Client: The target is the 50S ribosome-binding protein YggL from Shewanella, or possibly one domain of it: MKLDKVTTKKRRLRKKLFLGEFQQLGMRIHCQLSCRDLDLVEQLLNDLIDMMHEYKLLICVDAGTDELNALIWPGSSYSSISDTDKQLVLNWLEQRPEVNELNDLGTLDVHHDHF

The starting design is a 94-residue minibinder: SHVETFEFTATDEEGFAITASVMVEEPDDPNKPPPQYLNLAFSPGLSPEKQKKYLREAIEQVKEELKSSSGEMAEMLRRLLRLLKRALELAEQQ

Backbone model:
Amino acid sequence: MKLDKVTTKKRRLRKKLFLGEFQQLGMRIHCQLSCRDLDLVEQLLNDLIDMMHEYKLLICVDAGTDELNALIWPGSSYSSISDTDKQLVLNWLEQRPEVNELNDLGTLDVHHDHF
Amino acid sequence: SHVETFEFTATDEEGFAITASVMVEEPDDPNKPPPQYLNLAFSPGLSPEKQKKYLREAIEQVKEELKSSSGEMAEMLRRLLRLLKRALELAEQQ
Repeated sequence: MKLDKVTTKKRRLRKKLFLGEFQQLGMRIHCQLSCRDLDLVEQLLNDLIDMMHEYKLLICVDAGTDELNALIWPGSSYSSISDTDKQLVLNWLEQRPEVNELNDLGTLDVHHDHF
Repeated sequence: SHVETFEFTATDEEGFAITASVMVEEPDDPNKPPPQYLNLAFSPGLSPEKQKKYLREAIEQVKEELKSSSGEMAEMLRRLLRLLKRALELAEQQ
């Protein structure tokens, strides 16, 4: 009987470098906002931080009164954003009165691609 | 200059980091406030313990920067500070 060996060095290297089965993909988002002031932007970001925590998601976000850009991915190790998580995020943002236009810009490798 | 920035970055031995920053632009039209930006980012792979540690460090650095800040930059730093404190509060609940 022949055993198939997967070298631990090769798999260990893939894991350390977030490659192959260890790649993490995040969702990219752009919103147009109609915030009159930065108090509304701050409240949106505060609520977004709460939402991320509730659903165990991580975020990189820029926001001003007229737009928000984000990259969102799962907090669990070596997981990529799921269709379920994408829909939760998009629905949550779409319900916000300050969000005028919401664009799903597709996925991005959170370790190797430029955000 | 038309732009002021503040950025905090903390990095572990493996290169994983947290970044927190603000950017303030001077208005070209005094009747239209320019966009101001807040940024908060974690490197993927940063441990929960390191996240909490670096959030605490970011909070202390923003507090220190506030001592010498005024105007719109100080307002933005106070907003960043509130967001960092909320993120830390949630991280400590885990």

Where do they meet?

Consultant: Every structure and outcome here is computed, and none is measured. The binder's third strand pairs with a target strand through backbone hydrogen bonds to V61 and A63, near the target's acidic D62, D66 and E67. The binder's second helix lies along a target helix that presents hydrophobic L38, L45 and I49, acidic D39, E42 and D50, and polar N46 and H53.

Client: Each step mutates the baseline, meaning the best design so far. What does L83Q do in the binder's second helix?

Consultant: It scores far below the baseline. L83 rests against the target's L45, N46 and I49, and with glutamine the prediction finds no reliable placement for the binder. A polar amide probably suits this largely hydrophobic patch poorly.

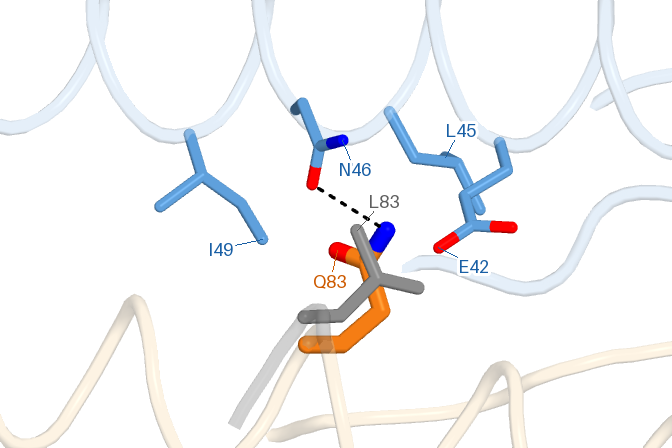
L83Q with target E42, L45, N46 and I49, showing the old side chain in gray, the new one in orange and target residues in blue. Throughout, dashed lines are the polar contacts of just the one model drawn; the text follows the consensus of the predictions, so the two can differ.

Client: And its neighbor, with R82D?

Consultant: That is expected to reduce affinity sharply. R82 forms a salt bridge with the target's E42, whereas aspartate puts a negative charge beside it, likely turning attraction into repulsion. Hydrogen bonds from binder Y37 to target E67 and binder Q94 to target H53 also disappear.

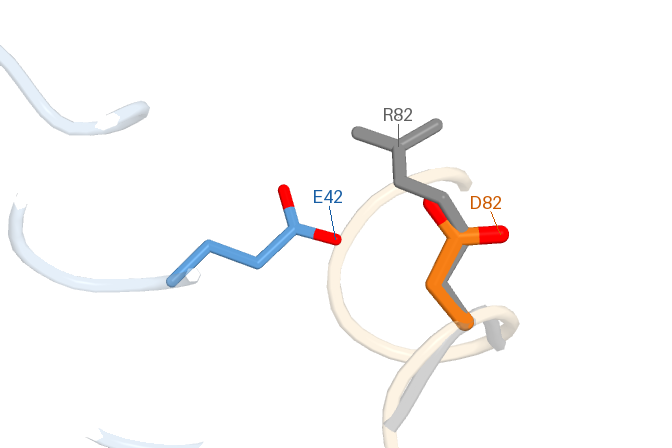
R82D beside the target's E42.

Client: What about R79K in that helix, together with Q94R at the C-terminus?

Consultant: The pair falls far below the baseline. Lysine keeps R79's salt bridges to target D39 and E42, but loses the hydrogen bond to the backbone of target L38 and the close fit against D39. R94 gives up glutamine's hydrogen bond to target H53 and only grazes the target's L58 and G75. Either mutation could be responsible.

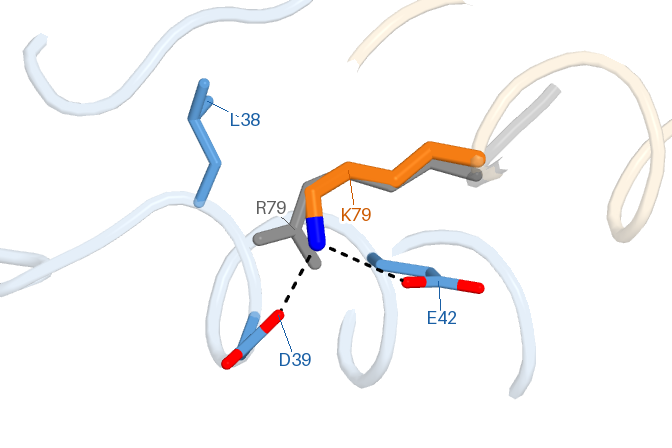
R79K with target L38, D39 and E42.

Client: How does R86Q, further along the helix, compare?

Consultant: It scores below the baseline. R86 makes a salt bridge with target D50. Glutamine hydrogen-bonds to D50 and the backbone of target N46, and touches N46 and I49, while binder L83 loses contact with N46. These neutral contacts apparently fail to replace the charge pair.

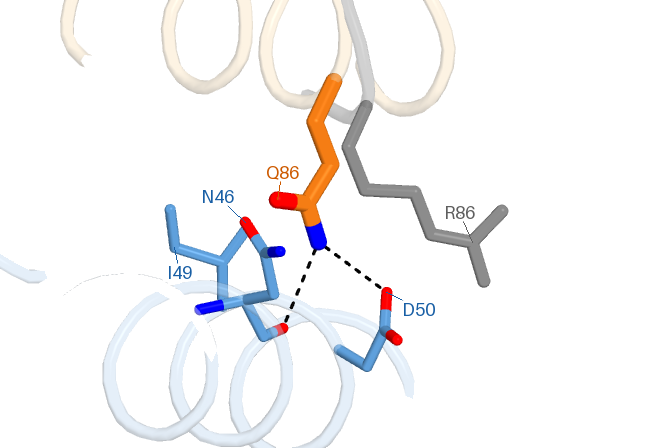
R86Q with target N46, I49 and D50.

Client: Suppose the mutation is R79L, alone.

Consultant: Expect a large reduction in affinity. Leucine still touches target E42, but cannot make arginine's salt bridges or its backbone hydrogen bond, which probably leaves this acidic spot poorly matched. The binder's strand also loses contacts: Y37 with target A63 and E67, and binder L38 with target L45.

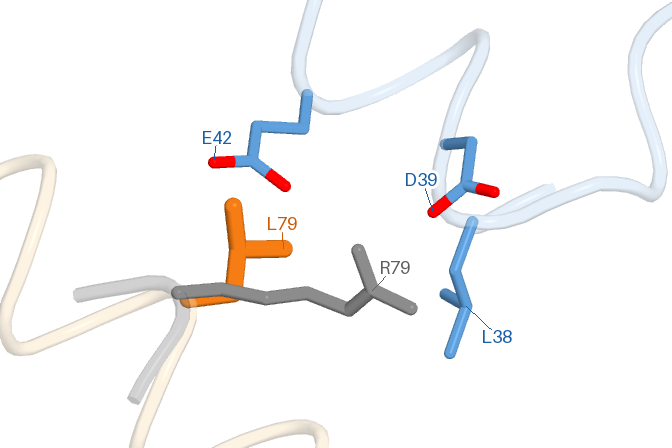
R79L with target L38, D39 and E42.

Client: What happens with N39S, in the binder's third strand?

Consultant: It scores above the baseline and replaces it. Asparagine hydrogen-bonds to the backbone of target V61, while serine in this model lies against target D62. Binder Y37 settles against target E67, although binder Q94 loses its hydrogen bond to H53. A smaller side chain may let the paired strands fit more comfortably.

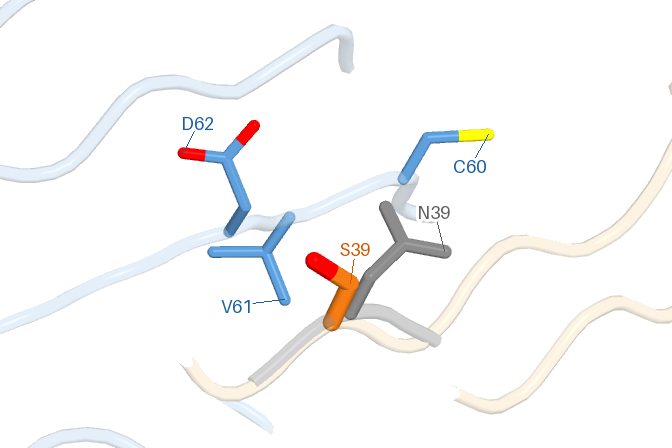
N39S with target C60, V61 and D62.

Client: With S39 carried forward, how does R82K fare?

Consultant: Predicted affinity drops steeply. Lysine retains the salt bridge to target E42, yet binder Y37 loses its contacts with target A63 and E67. The local contacts don't explain a loss this large. Arginine's longer reach and flat guanidinium group may matter as well as its charge.

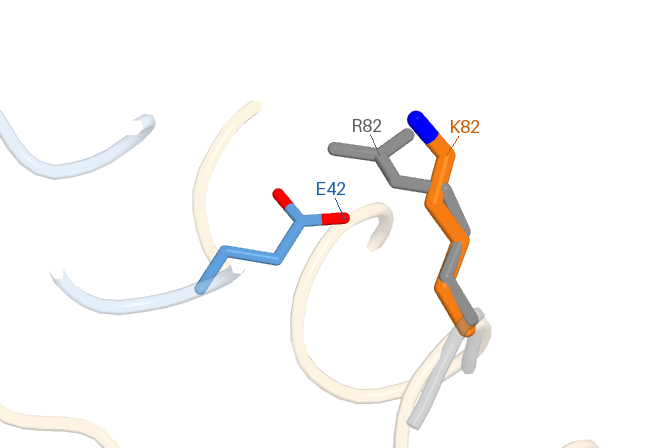
R82K beside the target's E42.

Client: Next is F42Y in the third strand, with L83R in the helix.

Consultant: Together they score far below the baseline, with no dependable arrangement of the complex. F42 lightly brushes target I59, C60 and W73, while L83 covers target L45 and N46. A charge on that hydrophobic patch is the likelier problem, given L83Q, but tyrosine's added hydroxyl may contribute.

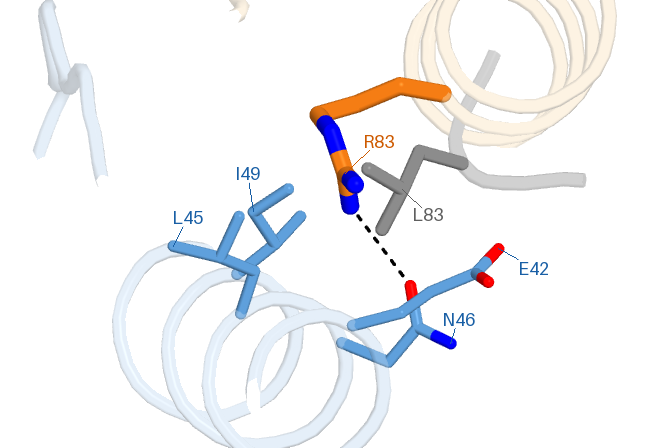
L83R with target E42, L45, N46 and I49.

Client: And V3K in the first strand, with Y37R in the third?

Consultant: This pair is expected to enhance affinity, and both mutations enter the baseline. Y37 lies against target A63, G64 and E67, hydrogen-bonding to E67. Arginine stays against A63 and E67 and forms salt bridges with D62, D66 and E67. Binder L83 trades target N46 for I49, and binder F16 leaves target F18. Position 3 has no lasting target contact either way, so matching the acidic cluster is the plausible cause, though Y37R is not tested alone.

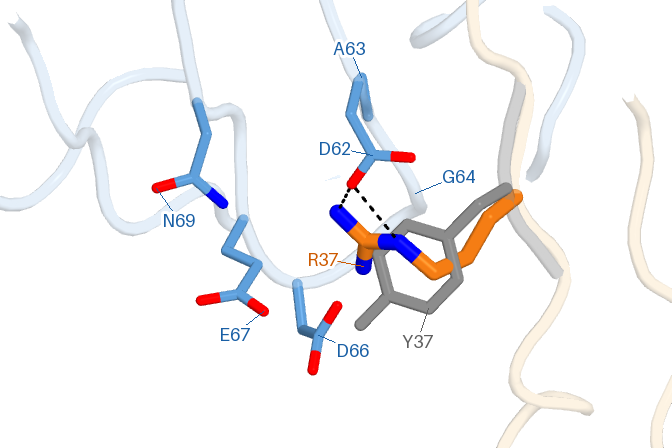
Y37R with target D62, A63, G64, D66, E67 and N69.

Client: What does R86I do to that baseline?

Consultant: It scores far lower. Isoleucine touches target N46, but the salt bridge to D50 is gone. Glutamine could at least hydrogen-bond to D50, which may be why its penalty is milder.

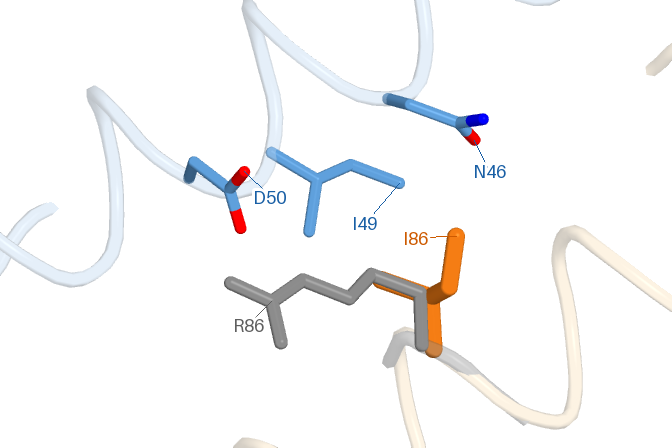
R86I with target N46, I49 and D50.

Client: How about A41Q in the third strand and E75D in the second helix?

Consultant: They score about level with the baseline, which stays. Glutamine keeps alanine's contact with target C60 and reaches F115. D75 skims target L38, where glutamate has no steady contact, and binder R79 picks up a hydrogen bond to that leucine's backbone. The added contacts bring no clear predicted benefit.

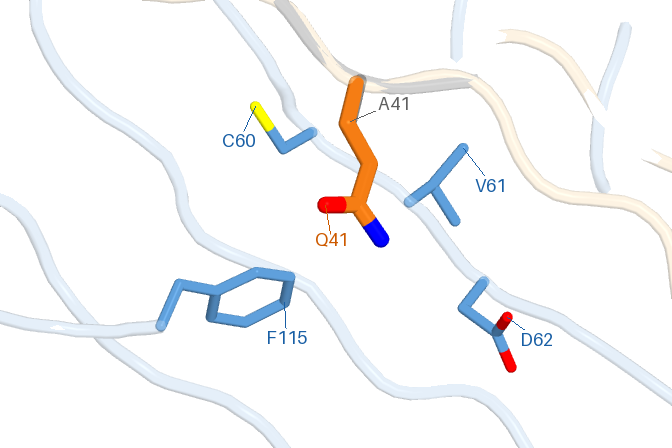
A41Q with target C60, V61, D62 and F115.

Client: What comes of Q36R, in the loop before the third strand, plus R82H?

Consultant: A large loss of affinity is expected. Binder position 36 touches target L38 with either side chain. Histidine, shorter and mostly neutral, turns R82's salt bridge with target E42 into a hydrogen bond. Given the other mutations at 82, I suspect the histidine, though this step cannot separate the two.

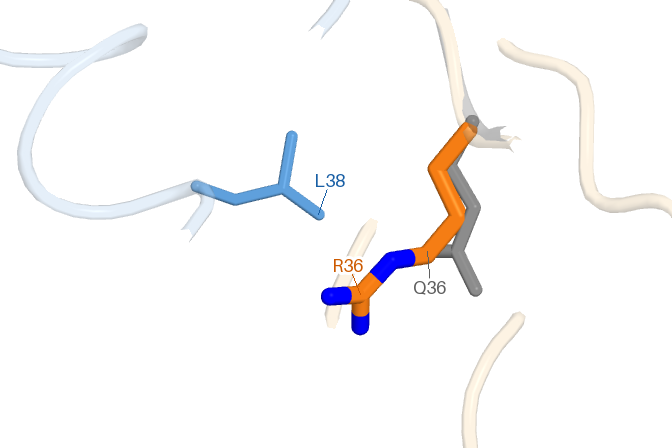
Q36R beside the target's L38.

Client: And S39W with R82Y?

Consultant: That design ranks far below the baseline. In the current baseline, S39 hydrogen-bonds to target V61's backbone and touches D62; tryptophan lies against C60 and F115 instead. Tyrosine touches target E42 without a salt bridge. Binder R79 and R86 gain hydrogen bonds, but binder R37 and L38 lose contact with target A63 and L45, respectively. Bulk in the strand and lost charge could both contribute.

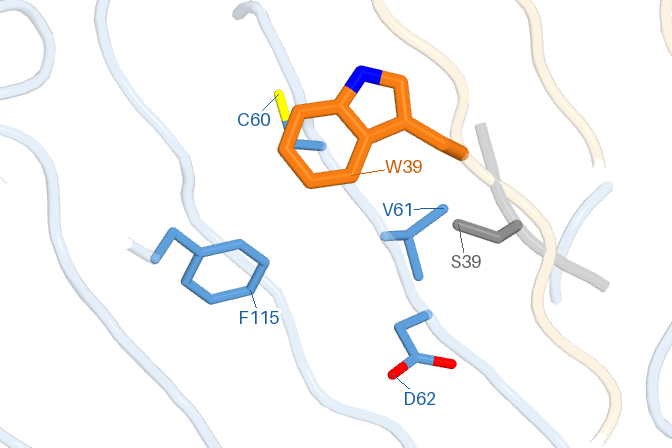
S39W with target C60, V61, D62 and F115.

Client: What about S47T in a binder loop and A87S in the second helix?

Consultant: The score is essentially unchanged, and neither is kept. Position 47 makes no steady target contact, and position 87 only brushes target I49 as alanine or serine. Binder L83 loses its contact with I49, with little apparent cost.

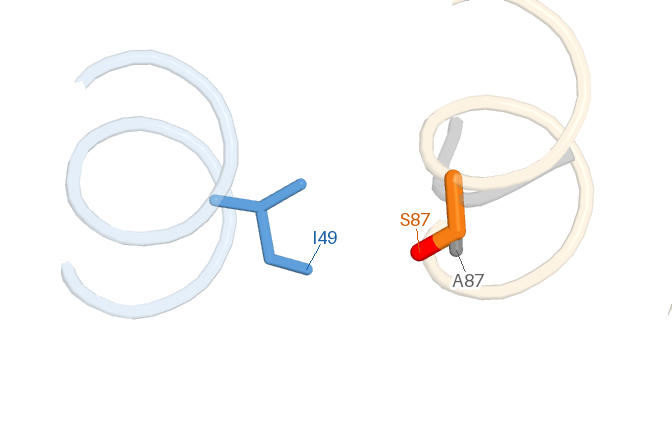
A87S beside the target's I49.

Client: How does Q36K do by itself?

Consultant: Expected affinity stays about the same, so the baseline stands. Lysine leans on target L38 as glutamine does and gains no salt bridge. That a positive charge is tolerated here adds to the suspicion on R82H in the earlier pair.

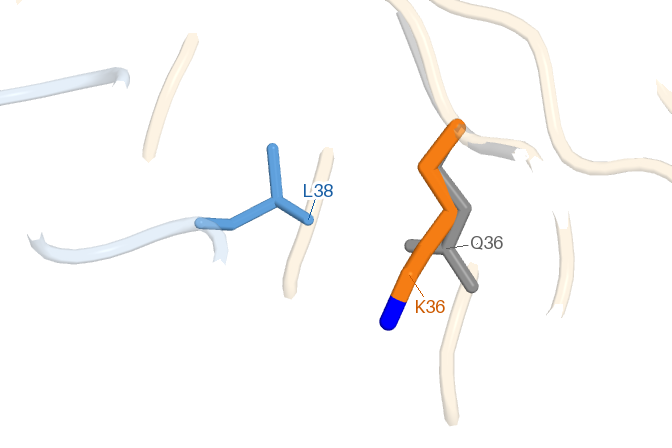
Q36K beside the target's L38.

Client: What if the binder takes S39D and R79E?

Consultant: It scores far below the baseline, and no trustworthy binding geometry emerges. In the baseline, binder S39 sits by target D62, and binder R79 pairs with target D39 and E42. Both mutations put acids where the target is already acidic, so repulsion is a reasonable inference, though their shares are unknown.

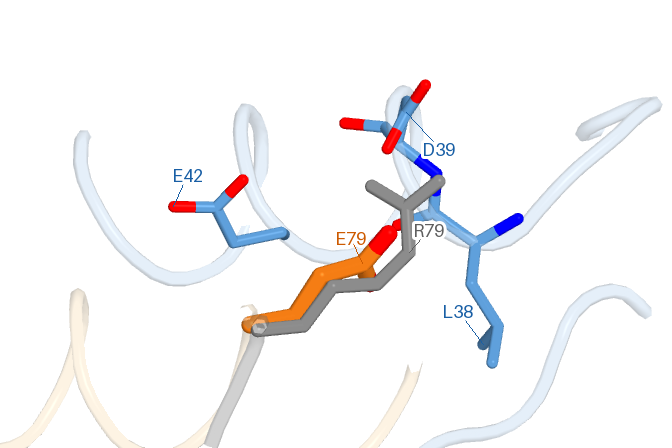
R79E with target L38, D39 and E42.

Client: And T11A in the first strand, with Q94D?

Consultant: These tie roughly with the baseline and are not carried forward. Position 11 has no stable target contact. D94 hydrogen-bonds to target H53, which Q94 now scarcely reaches. Binder R37 gains a hydrogen bond to the backbone of target E67, and binder L83 shifts from target I49 to N46. A bond at a likely mobile terminus may be worth little.

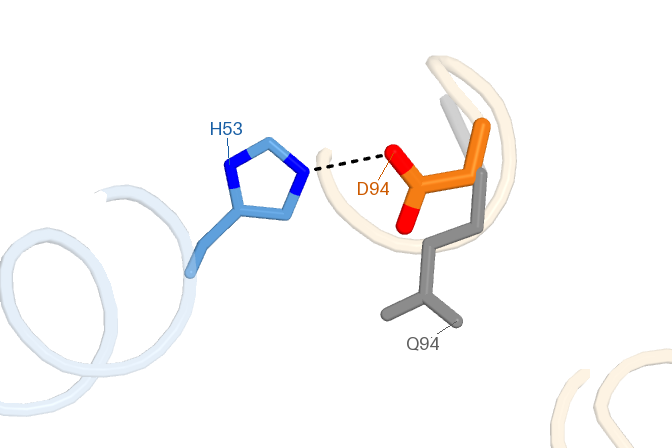
Q94D beside the target's H53.

Client: What is the outcome for R79H?

Consultant: It is expected to reduce affinity, so the baseline holds. Histidine still touches target L38 and D39 and hydrogen-bonds to E42, but the salt bridges vanish. Binder R82 and R86 make added contact with target E42 and N46, respectively. Keeping a polar contact may explain why histidine costs less than leucine.

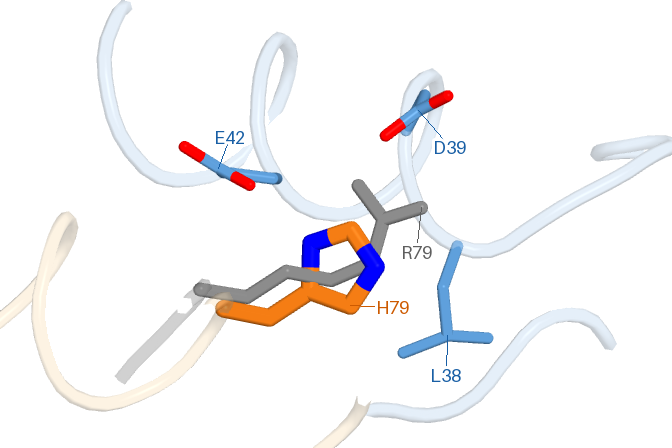
R79H with target L38, D39 and E42.

Client: That is the last step. Which design is best overall?

Consultant: The one carrying V3K, Y37R and N39S, which scores far above the start and has a confidently predicted interface: SHKETFEFTATDEEGFAITASVMVEEPDDPNKPPPQRLSLAFSPGLSPEKQKKYLREAIEQVKEELKSSSGEMAEMLRRLLRLLKRALELAEQQ

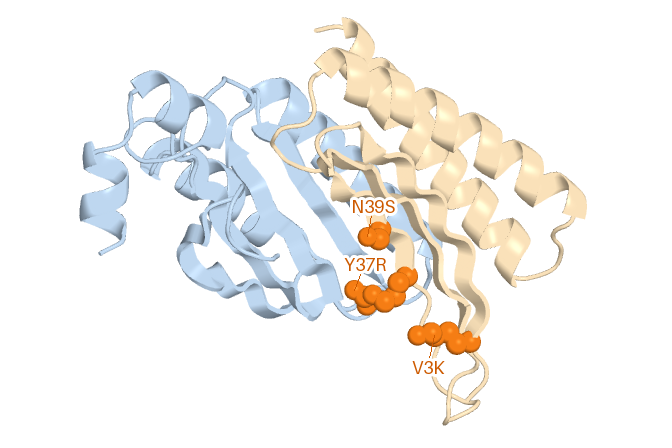
The whole final complex, with the target in pale blue, the binder in pale orange and side chains that differ from the start as orange spheres.

Client: So what does this target want from a binder?

Consultant: The predictions favor a paired strand and a helix that set positive charges against the target's acids, around a hydrophobic center. On the strand, binder L38 and L40 make the backbone hydrogen bonds to target A63 and V61. The best design has arginine at 37 facing target D62, D66 and E67, and at 39 the small serine is preferred to asparagine. Binder F42 and P44 add hydrophobic contact around target W73.

On the helix, the predictions favor arginine at 79 for target D39 and E42, at 82 for E42, and at 86 for D50. Every design replacing one of them scores lower, even with lysine at 82. Between them, leucine at 83 is favored over target L45 and I49, with binder L90 extending the contact to H53.

They argue against acids facing the target's acids, neutral replacements for those arginines, and polar or charged side chains at 83. Bulk at 39 is suspect too, though it is tried only in a pair. Mild mutations at binder positions 36, 41, 87 and 94 appear tolerated, but an extra contact alone need not improve predicted affinity.